Shaping a minibinder against an integrase

A protein surface that mixes hydrophobic and charged side chains poses a chemical problem. A binder has to cover the nonpolar groups, yet any polar group that it cuts off from water needs a new partner. The site studied here, a stretch of helices and loops on an integrase from Enterobacteriaceae, was such a surface.

Target sequence: MSIKKRPDGKWLVDIRPDGRNGKRVRRLFLLKREAENFIRYTKWPAKKTKPTITIKLAFECYTLHEACEIWWRLVGHTKINAETEKRQLEKTIRQMRNPYIRDVNYEILTVFIASRLHAGNKYISVRRDIYRLSGMFTELVKEGKLDTNPLNKVGVLIKQVSESVVLDWAENAGLKPKGSGK

Starting binder, a miniprotein of 94 residues: GADYAQALFVFQEIEANEGSQSEAQIKDYAKRIIKILKETTNKSSQRVMIDAIKLMDDPKVARSVALDAINSTEDEDVKKEASALYDKLYKLSQ

A model of the two together, with the target as the first chain:
Amino acid sequence: MSIKKRPDGKWLVDIRPDGRNGKRVRRLFLLKREAENFIRYTKWPAKKTKPTITIKLAFECYTLHEACEIWWRLVGHTKINAETEKRQLEKTIRQMRNPYIRDVNYEILTVFIASRLHAGNKYISVRRDIYRLSGMFTELVKEGKLDTNPLNKVGVLIKQVSESVVLDWAENAGLKPKGSGK
Amino acid sequence: GADYAQALFVFQEIEANEGSQSEAQIKDYAKRIIKILKETTNKSSQRVMIDAIKLMDDPKVARSVALDAINSTEDEDVKKEASALYDKLYKLSQ
């Protein structure tokens, strides 16, 4: 019936999904949204097309910002220059408008690259931002939070794509270059 | 997948012209925002379009677009965001 943040930063769900005479269900989650999604899937008998107490919550329902916060708690805070790395990740996520992980794909990356070059950023700098984001996903996979890195294949493809091809694509998509980012 | 890329492209065009939007551009932006909202079920795309409304230079038109957005989405979180934006713009437009 409620979500409570514990002192350790985890979110406790404590509910009776089958009504006040039903079994009590208690689960811990790293994110508030995980806890909210769990309640949404389990609170009504009419919504029990999946009657198991453990509803698999797909990590791809998280936004990039939420993924970054999990990454920070698990491993990011221990890195050399940790605060700078987090700040750069947050900037990149904001520039991508914080999509859900499931929406991250090659097309979104080409638009992102084109818009950064249009703003006058150098291609090498934009590639570095993408590799940093991919590194975050790789670490989340290693921590068991994500099955695959959605940027593993796109990272290889980006190495093969020249700056001129991306700029041509951006012009065909209607983006106007503001300055050459040779 | 292309839905989100198109939404991001539209957002960035509106953002680039923030503060210098003509009346014709504002009308065009309004149409493109609502078109995307009606055509996509992609939540990320819809949220980008709600953010785009915030960048429109005419708060009266933005308010009208926010109202249309409430009626153009079936996603309850997006409806809530659009409703909150509408209420804010309503106060600014009085």
């Amino acid at each position: 019936m409620s979500i409570k943040k514990r002192p350790d930063g985890k979110w406790l769900v404590d509910i009776r999904p089958d009504g006040r005479n039903g079994k009590r269900v208690r689960r811990l989650f790293l994110l508030k949204r995980e806890a909210e999604n769990f309640i949404r899937y389990t609170k009504w008998p009419a919504k029990k097309t999946k009657p198991t107490i453990t509803i698999k919550l797909a990590f791809e329902c998280y936004t990039l910002h939420e993924a970054c916060e999990i990454w920070w708690r698990l491993v990011g805070h221990t890195k050399i220059n940790a605060e700078t790395e987090k700040r750069q990740l947050e900037k990149t996520i904001r520039q991508m408008r914080n999509p859900y992980i499931r929406d991250v794909n090659y097309e979104i990356l080409t638009v992102f690259i084109a818009s950064r070059l249009h703003a006058g950023n150098k291609y090498i700098s934009v590639r570095r931002d993408i590799y940093r984001l991919s590194g975050m996903f790789t670490e989340l996979v290693k921590e068991g939070k994500l099955d695959t890195n959605p940027l593993n294949k796109v990272g290889v493809l980006i190495k093969q794509v020249s700056e001129s091809v991306v700029l041509d694509w951006a012009e065909n998509a209607g983006l106007k270059p503001k300055g050459s980012g040779k | 997948g292309a839905d989100y890329a198109q939404a991001l492209f539209v957002f960035q065009e509106i953002e680039a012209n923030e503060g210098s939007q003509s009346e014709a551009q504002i009308k065009d932006y309004a149409k493109r925002i609502i078109k995307i909202l009606k055509e996509t079920t992609n939540k990320s795309s819809q949220r980008v379009m709600i953010d785009a409304i915030k960048l429109m230079d005419d708060p009266k038109v933005a308010r009208s677009v926010a109202l249309d957005a409430i009626n153009s989405t079936e996603d309850e979180d997006v409806k809530k965001e659009a409703s909150a934006l509408y209420d804010k713009l309503y106060k600014l437009s009085q």

All structures and binding outcomes below were computed, and none was checked by experiment. The starting binder had no reliable predicted position on the target. Each mutant was made from the best design so far and compared with it.

1. The first mutant had proline in place of Ser44, in the binder's third helix, where no contacts could yet be assigned. Computationally, it bound unfavorably compared with the starting design, which was retained. The mutant had no reliable position either, so no contacts could explain the difference.

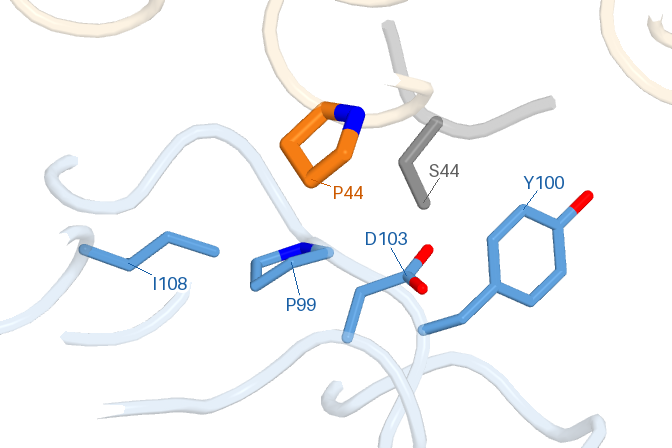
Proline in place of binder Ser44, with target Pro99, Tyr100, Asp103 and Ile108; close-ups show the old side chain gray, the new one orange and target residues blue. Dashes in these pictures mark polar contacts in a single prediction; the text goes by what most predictions agree on, which may be fewer bonds.

2. This mutant had phenylalanine in place of Tyr4, a first-helix residue likewise without assignable contacts. It was predicted to bind more tightly, and Phe4 was carried forward. The binder now took up a defined position, with the ring against target Pro99, Asp103 and Ile108. Losing the hydroxyl may have made the ring easier to bury in this version of the binder.

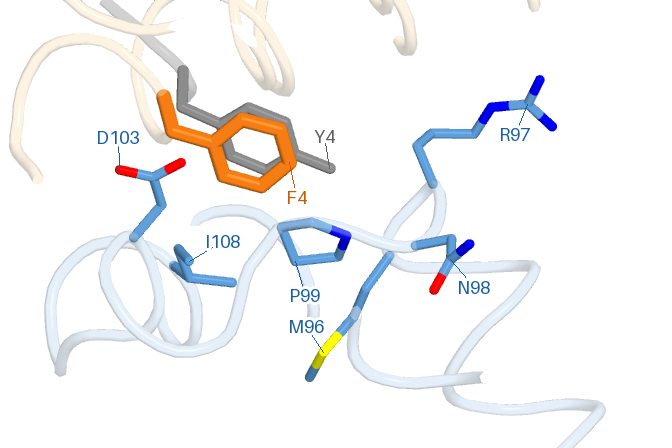
Phenylalanine in place of binder Tyr4, with target Met96 to Pro99, Asp103 and Ile108.

3. Proline was again put in place of Ser44, which now touched target Pro99 and Asp103 and hydrogen-bonded to Asp103 and the Tyr100 backbone. The computed verdict was strongly stabilizing for binding, and Pro44 was kept. It lay against target Pro99 and Tyr100. The binder's Gly1 backbone gained a hydrogen bond to target Asp103, Phe4 reached target Arg97, and Asn42 took over from Lys43 against target Tyr100. A rigid ring probably fitted this target loop well, though the benefit appeared only once Phe4 was present.

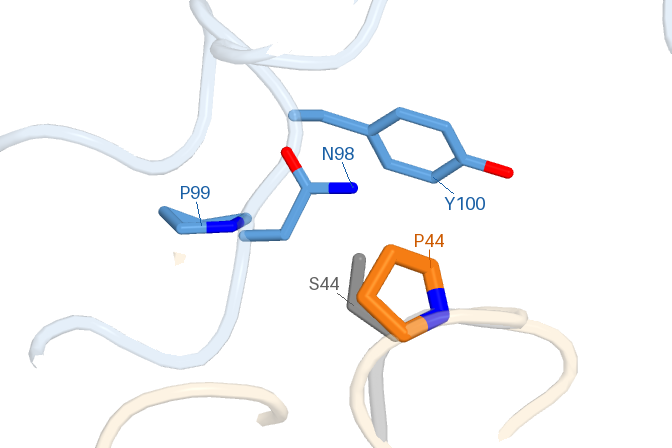
Proline in place of binder Ser44, with target Asn98, Pro99 and Tyr100, the old binder overlaid on the new pose.

4. Glutamate stood in place of Gln12, which touched target Val111, Ser115 and Leu175 and hydrogen-bonded to the serine. According to the prediction, this made the binder far worse at holding the target, and Gln12 stayed. No dependable binding geometry remained. Since the two side chains are similar in size, the likely cost was a charge beside nonpolar groups.

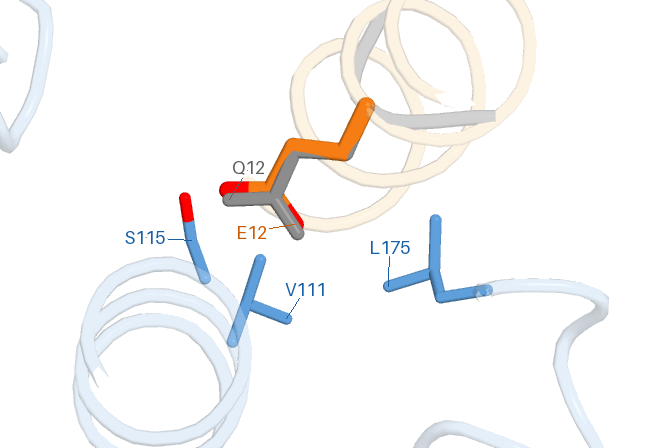
Glutamate in place of binder Gln12, overlaid on the earlier pose with target Val111, Ser115 and Leu175.

5. This mutant had tyrosine in place of Phe4 and methionine in place of Pro44. Phe4 had touched target Arg97, Pro99, Asp103 and Ile108, and Pro44 had touched target Pro99 and Tyr100. The predicted affinity was far lower, and neither substitution was kept. The binder lost its defined position, perhaps because two contacts with one loop changed together, but their effects could not be separated.

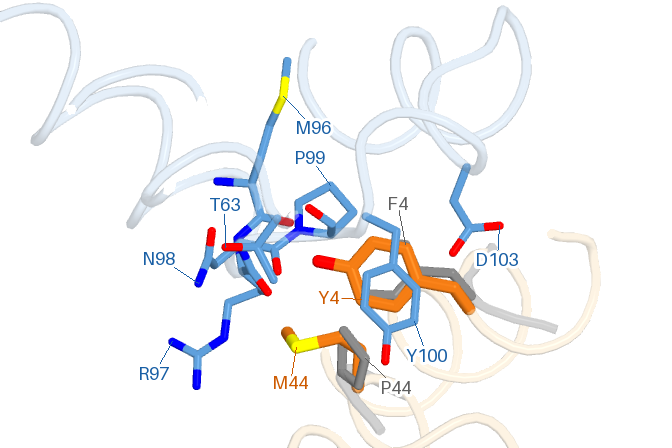
Tyrosine and methionine in place of binder Phe4 and Pro44, overlaid on the earlier pose with target Met96 to Tyr100 and Asp103.

6. Glutamate went in place of Asp77, a fifth-helix residue with no lasting target contact. Computationally, the mutant bound unfavorably compared with the best design so far and was dropped. Glu77 made no lasting contact either, so the interface offered no explanation.

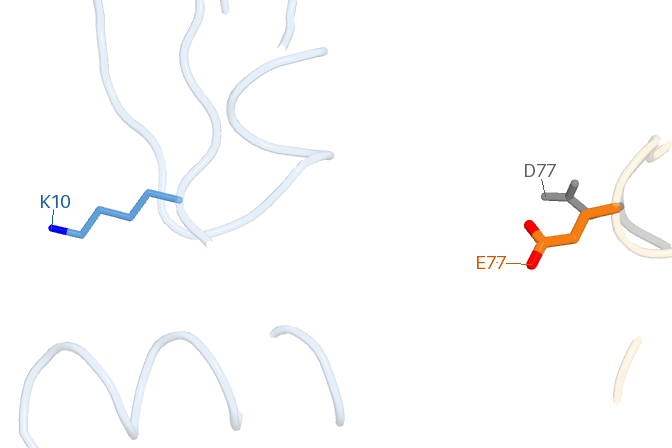
Glutamate in place of binder Asp77, with target Lys10.

7. Alanine was put in place of Phe9, which extended from the first helix to target Trp169. The mutant was expected to bind much less tightly, and Phe9 stayed. The binder could no longer be placed reliably, which suggested that this version depended on aromatic contact that a methyl group could not supply.

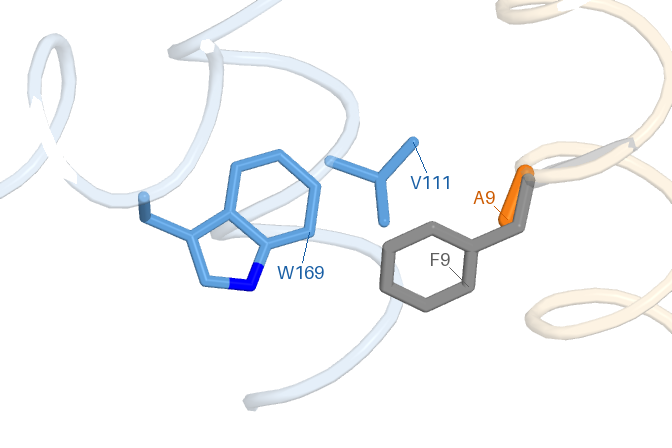
Alanine in place of binder Phe9, overlaid on the earlier pose with target Val111 and Trp169.

8. This mutant had histidine in place of Ala5, which rested on target Glu107, and lysine in place of Glu76, a fifth-helix residue without a regular target partner. The pair was computed to be strongly destabilizing for binding and was discarded. No settled pose remained. Histidine may have been too bulky for this spot on the first helix, although the charge reversal could also have contributed.

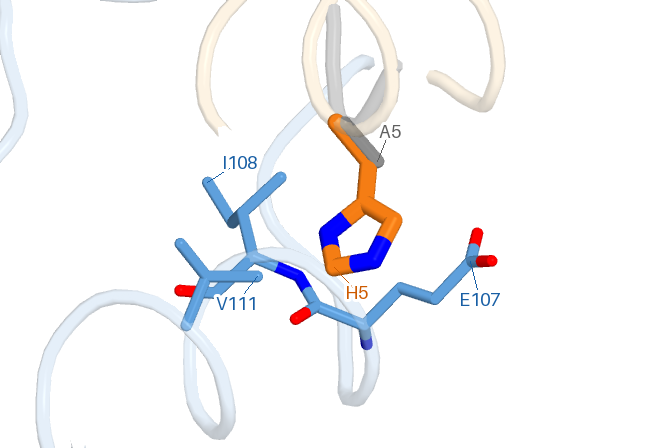
Histidine in place of binder Ala5, overlaid on the earlier pose with target Glu107, Ile108 and Val111.

9. The first helix received asparagine in place of Gln12 and leucine in place of Glu13. Gln12 had touched target Val111 and Leu175 and hydrogen-bonded to Ser115, while Glu13 only grazed target Ala173 and Leu175. According to the prediction, the pair made the binder better at holding the target, and both were carried forward. The binder shifted, with Asn12 against target Ser115, without the hydrogen bond, and Leu13 against target Leu175. Trading a charge for a hydrocarbon there plausibly helped, though this mutant isolated neither substitution.

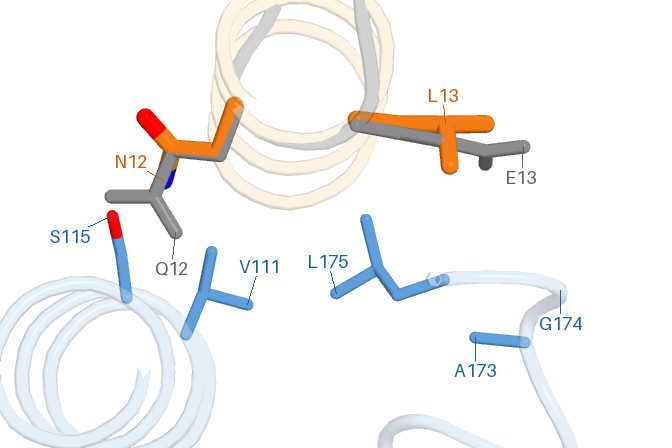
Asparagine and leucine in place of binder Gln12 and Glu13, with target Val111, Ser115 and Ala173 to Leu175, the old binder overlaid on the new pose.

10. Tyrosine alone went in place of Phe4, which touched target Arg97, Pro99, Asp103 and Ile108. The predicted affinity was about the same, and Phe4 stayed. In a shifted pose, tyrosine kept those contacts and hydrogen-bonded to the backbone of target Met96 and Arg97. These bonds may have just repaid the cost of taking the hydroxyl out of water, a balance the starting binder apparently had not reached.

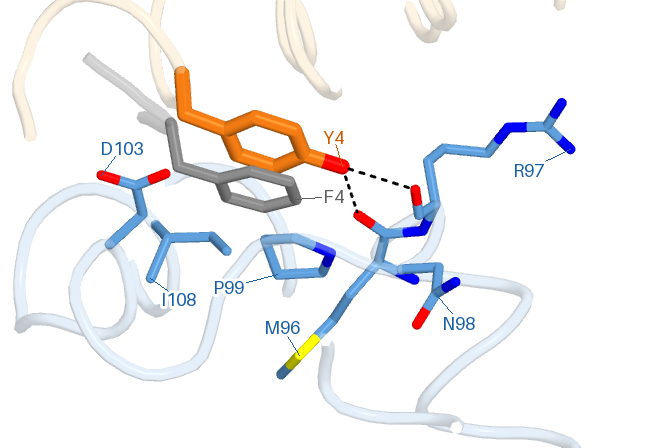
Tyrosine in place of binder Phe4, with target Met96 to Pro99, Asp103 and Ile108.

11. This mutant had glycine in place of Asn12 and threonine in place of Leu13, which had touched target Ser115 and Leu175, respectively. Computationally, it bound very unfavorably compared with the best design so far and was set aside. Its position became uncertain. Glycine and threonine both favor helices poorly and offer less surface than the residues they replaced, so either could have been responsible.

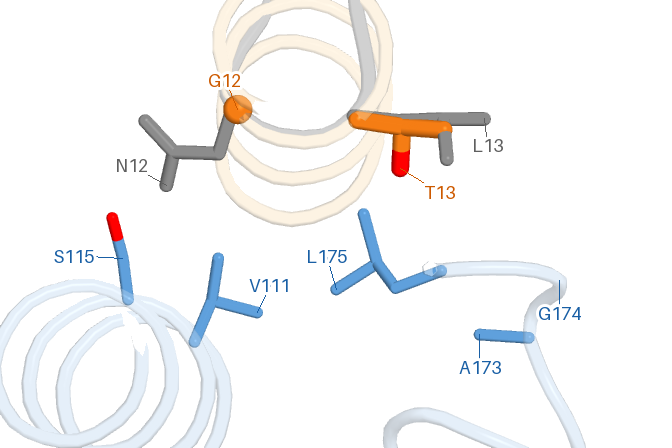
Glycine and threonine in place of binder Asn12 and Leu13, overlaid on the earlier pose with target Val111, Ser115 and Leu175.

12. Glutamine stood in place of Tyr86, a fifth-helix residue with no persistent target contact. The mutant was predicted to bind about as tightly as the best design so far, which kept Tyr86. Gln86 also stayed out of the interface, probably the reason the exchange mattered little.

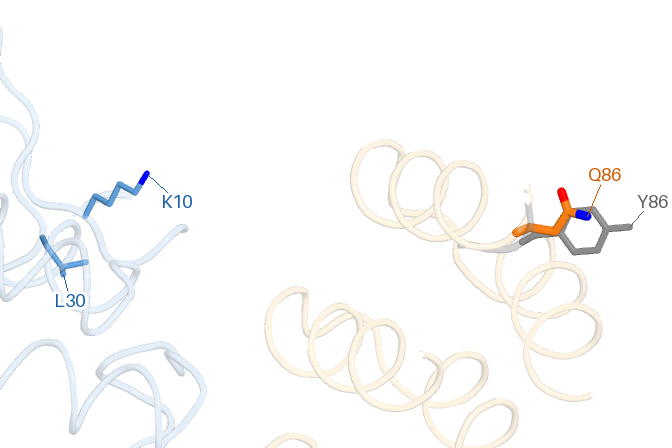
Glutamine in place of binder Tyr86, with target Lys10 and Leu30.

13. Isoleucine went in place of Phe4, and threonine in place of Asn71. Phe4 had touched target Arg97, Pro99, Asp103 and Ile108, whereas Asn71, in the binder's fourth helix, had no regular target partner. The computed verdict was strongly destabilizing for binding, and neither was kept. No reliable pose was found. Branched isoleucine may have been a poor substitute for a flat ring, but an effect of Thr71 could not be excluded.

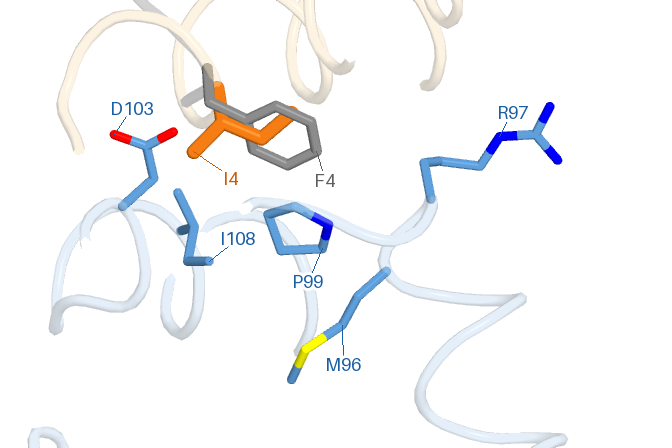
Isoleucine in place of binder Phe4, overlaid on the earlier pose with target Arg97, Pro99, Asp103 and Ile108.

14. This mutant had glutamate in place of Gln25, in the second helix and outside the interface, and proline in place of Lys43, which brushed target Tyr100. According to the prediction, it was better at holding the target, and both substitutions were carried forward. The pose shifted, so that Pro43 rested on target Tyr100 and Pro44 left target Pro99. Glu25 found no lasting partner. Proline often sits well against aromatic rings, a plausible source of the gain, though neither change was tested alone.

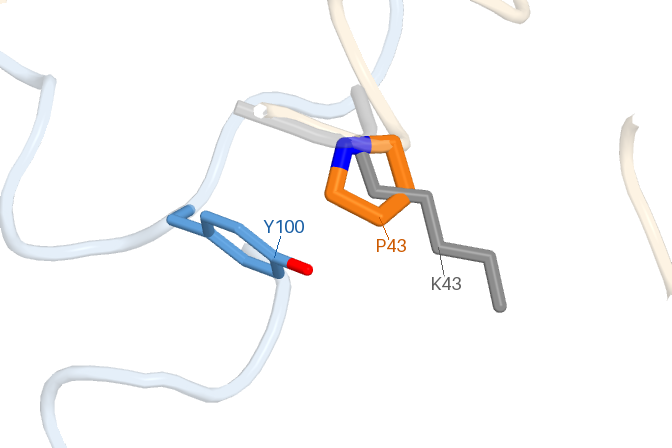
Proline in place of binder Lys43, with target Tyr100.

15. Lysine was put in place of Phe9, and aspartate in place of Asn42. Phe9 by now touched target Val111, Trp169, Ala173 and Leu175, while Asn42, in a binder loop, touched target Tyr100 and hydrogen-bonded to Asp103. The predicted affinity was far lower, and both were rejected. The binder had no settled position. Either charge could have been at fault, since lysine would face a hydrophobic patch and aspartate another carboxylate.

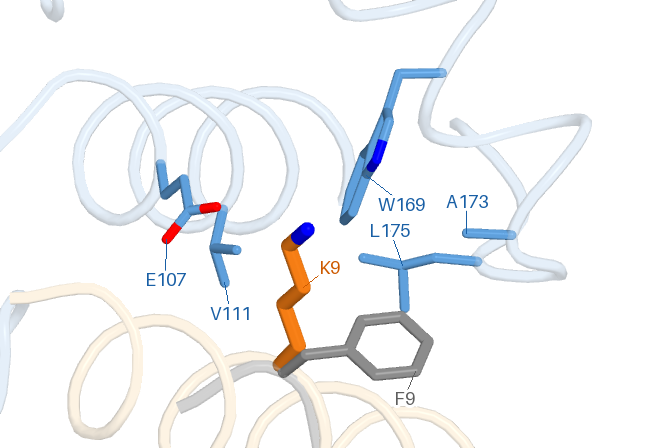
Lysine in place of binder Phe9, overlaid on the earlier pose with target Val111, Trp169, Ala173 and Leu175.

16. Glutamate went in place of Leu13, now in only light contact with target Gly174 and Leu175. Computationally, the mutant bound unfavorably compared with the best design so far, and Leu13 stayed. Glu13 made no lasting contact, and Phe9 lost its contact with target Val111. A charge at the rim of the hydrophobic patch seemed to disturb the neighboring packing.

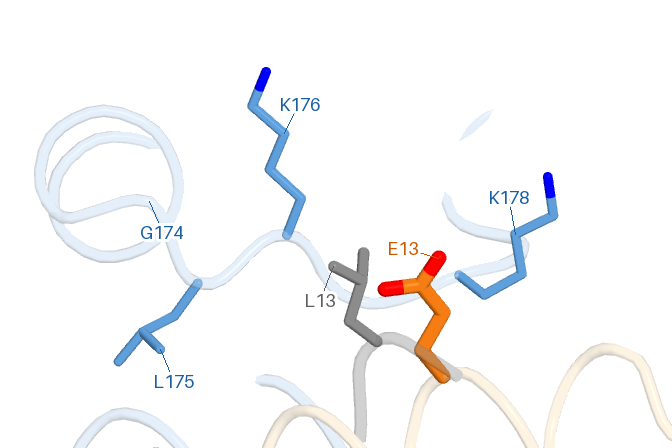
Glutamate in place of binder Leu13, with target Gly174, Leu175, Lys176 and Lys178.

17. This mutant had tyrosine in place of Phe4, which touched target Arg97, Pro99 and Ile108, and alanine in place of Phe9, which covered target Val111, Trp169, Ala173 and Leu175. It was expected to bind about as tightly as the best design so far and was not adopted. Ala9 still reached target Val111 and Trp169, Tyr4 hydrogen-bonded to the backbone of target Met96 and Arg97, and binder Leu8 gained contact with target Met96. These additions may have offset the missing ring, or the interface may have grown more tolerant since mutant 7.

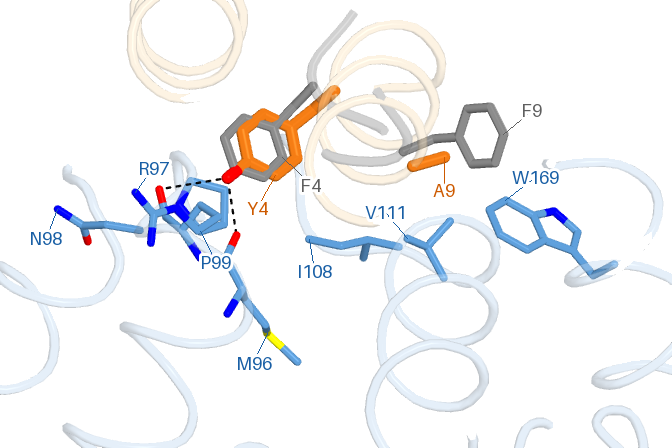
Tyrosine and alanine in place of binder Phe4 and Phe9, with target Met96 to Pro99, Ile108, Val111 and Trp169.

18. Alanine in place of Phe9 was paired with glutamate in place of Leu13. Phe9 had covered the same hydrophobic patch, and Leu13 had grazed target Gly174 and Leu175. The pair was computed to be strongly destabilizing for binding and was discarded. No dependable pose remained. The loss exceeded that from Glu13 alone, suggesting that the Phe9 ring still mattered in this setting.

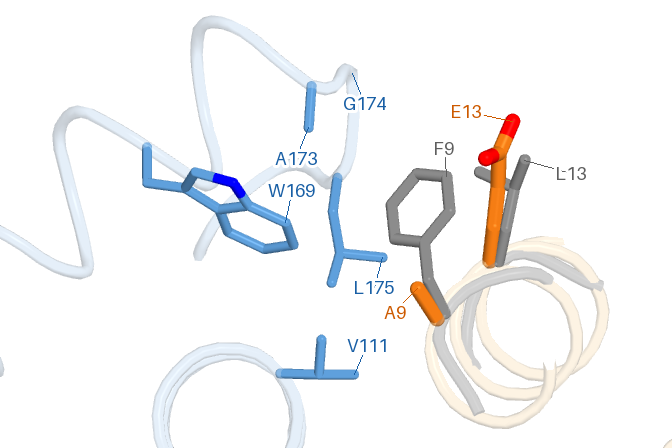
Alanine and glutamate in place of binder Phe9 and Leu13, overlaid on the earlier pose with target Val111, Trp169 and Ala173 to Leu175.

The best design overall was mutant 14, carrying Phe4, Asn12, Leu13, Glu25, Pro43 and Pro44. It was predicted to bind far better than the starting design, through a confidently modelled interface.

Final sequence: GADFAQALFVFNLIEANEGSQSEAEIKDYAKRIIKILKETTNPPSQRVMIDAIKLMDDPKVARSVALDAINSTEDEDVKKEASALYDKLYKLSQ

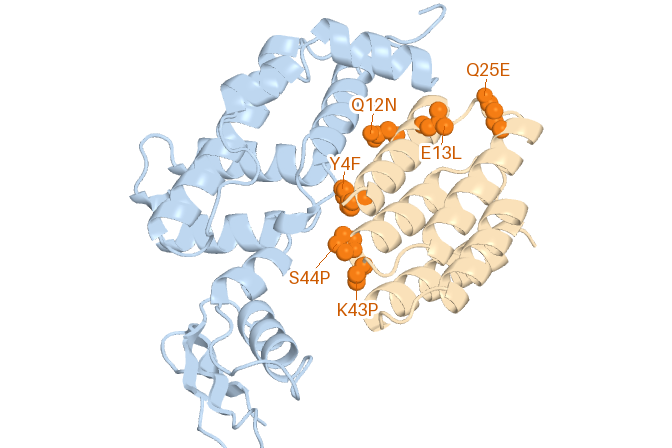
The whole final complex, with the target pale blue, the binder pale orange and side chains that differ from the start as orange spheres.

The predictions favored a binder that laid a largely nonpolar first helix across the target. Position 4 did best with an aromatic ring against target Arg97, Pro99 and Ile108, with tyrosine matching phenylalanine only in a later design. Phenylalanine at position 9 suited target Val111, Trp169, Ala173 and Leu175, and alanine was tolerated there only in a late mutant that also had Tyr4. Around these, the favored residues were a small alanine at position 5, a neutral amide at 12 beside target Ser115, and leucine at 13. Binder Leu8, Phe11 and Ala16 completed this face but were never varied.

A second group of contacts held the target's loop. Binder Asn42, Pro43 and Pro44 gathered around target Tyr100, with the asparagine hydrogen-bonded to target Asp103. Binder Val48 touched target Arg97 and binder Asp51 formed a salt bridge with it, though neither was varied. The predictions argued against negative charge at binder positions 12 and 13. Less certainly, because the evidence came from paired substitutions, they also disfavored isoleucine at 4, bulk at 5, charge at 9 or 42, poor helix formers at 12 and 13, and methionine at 44.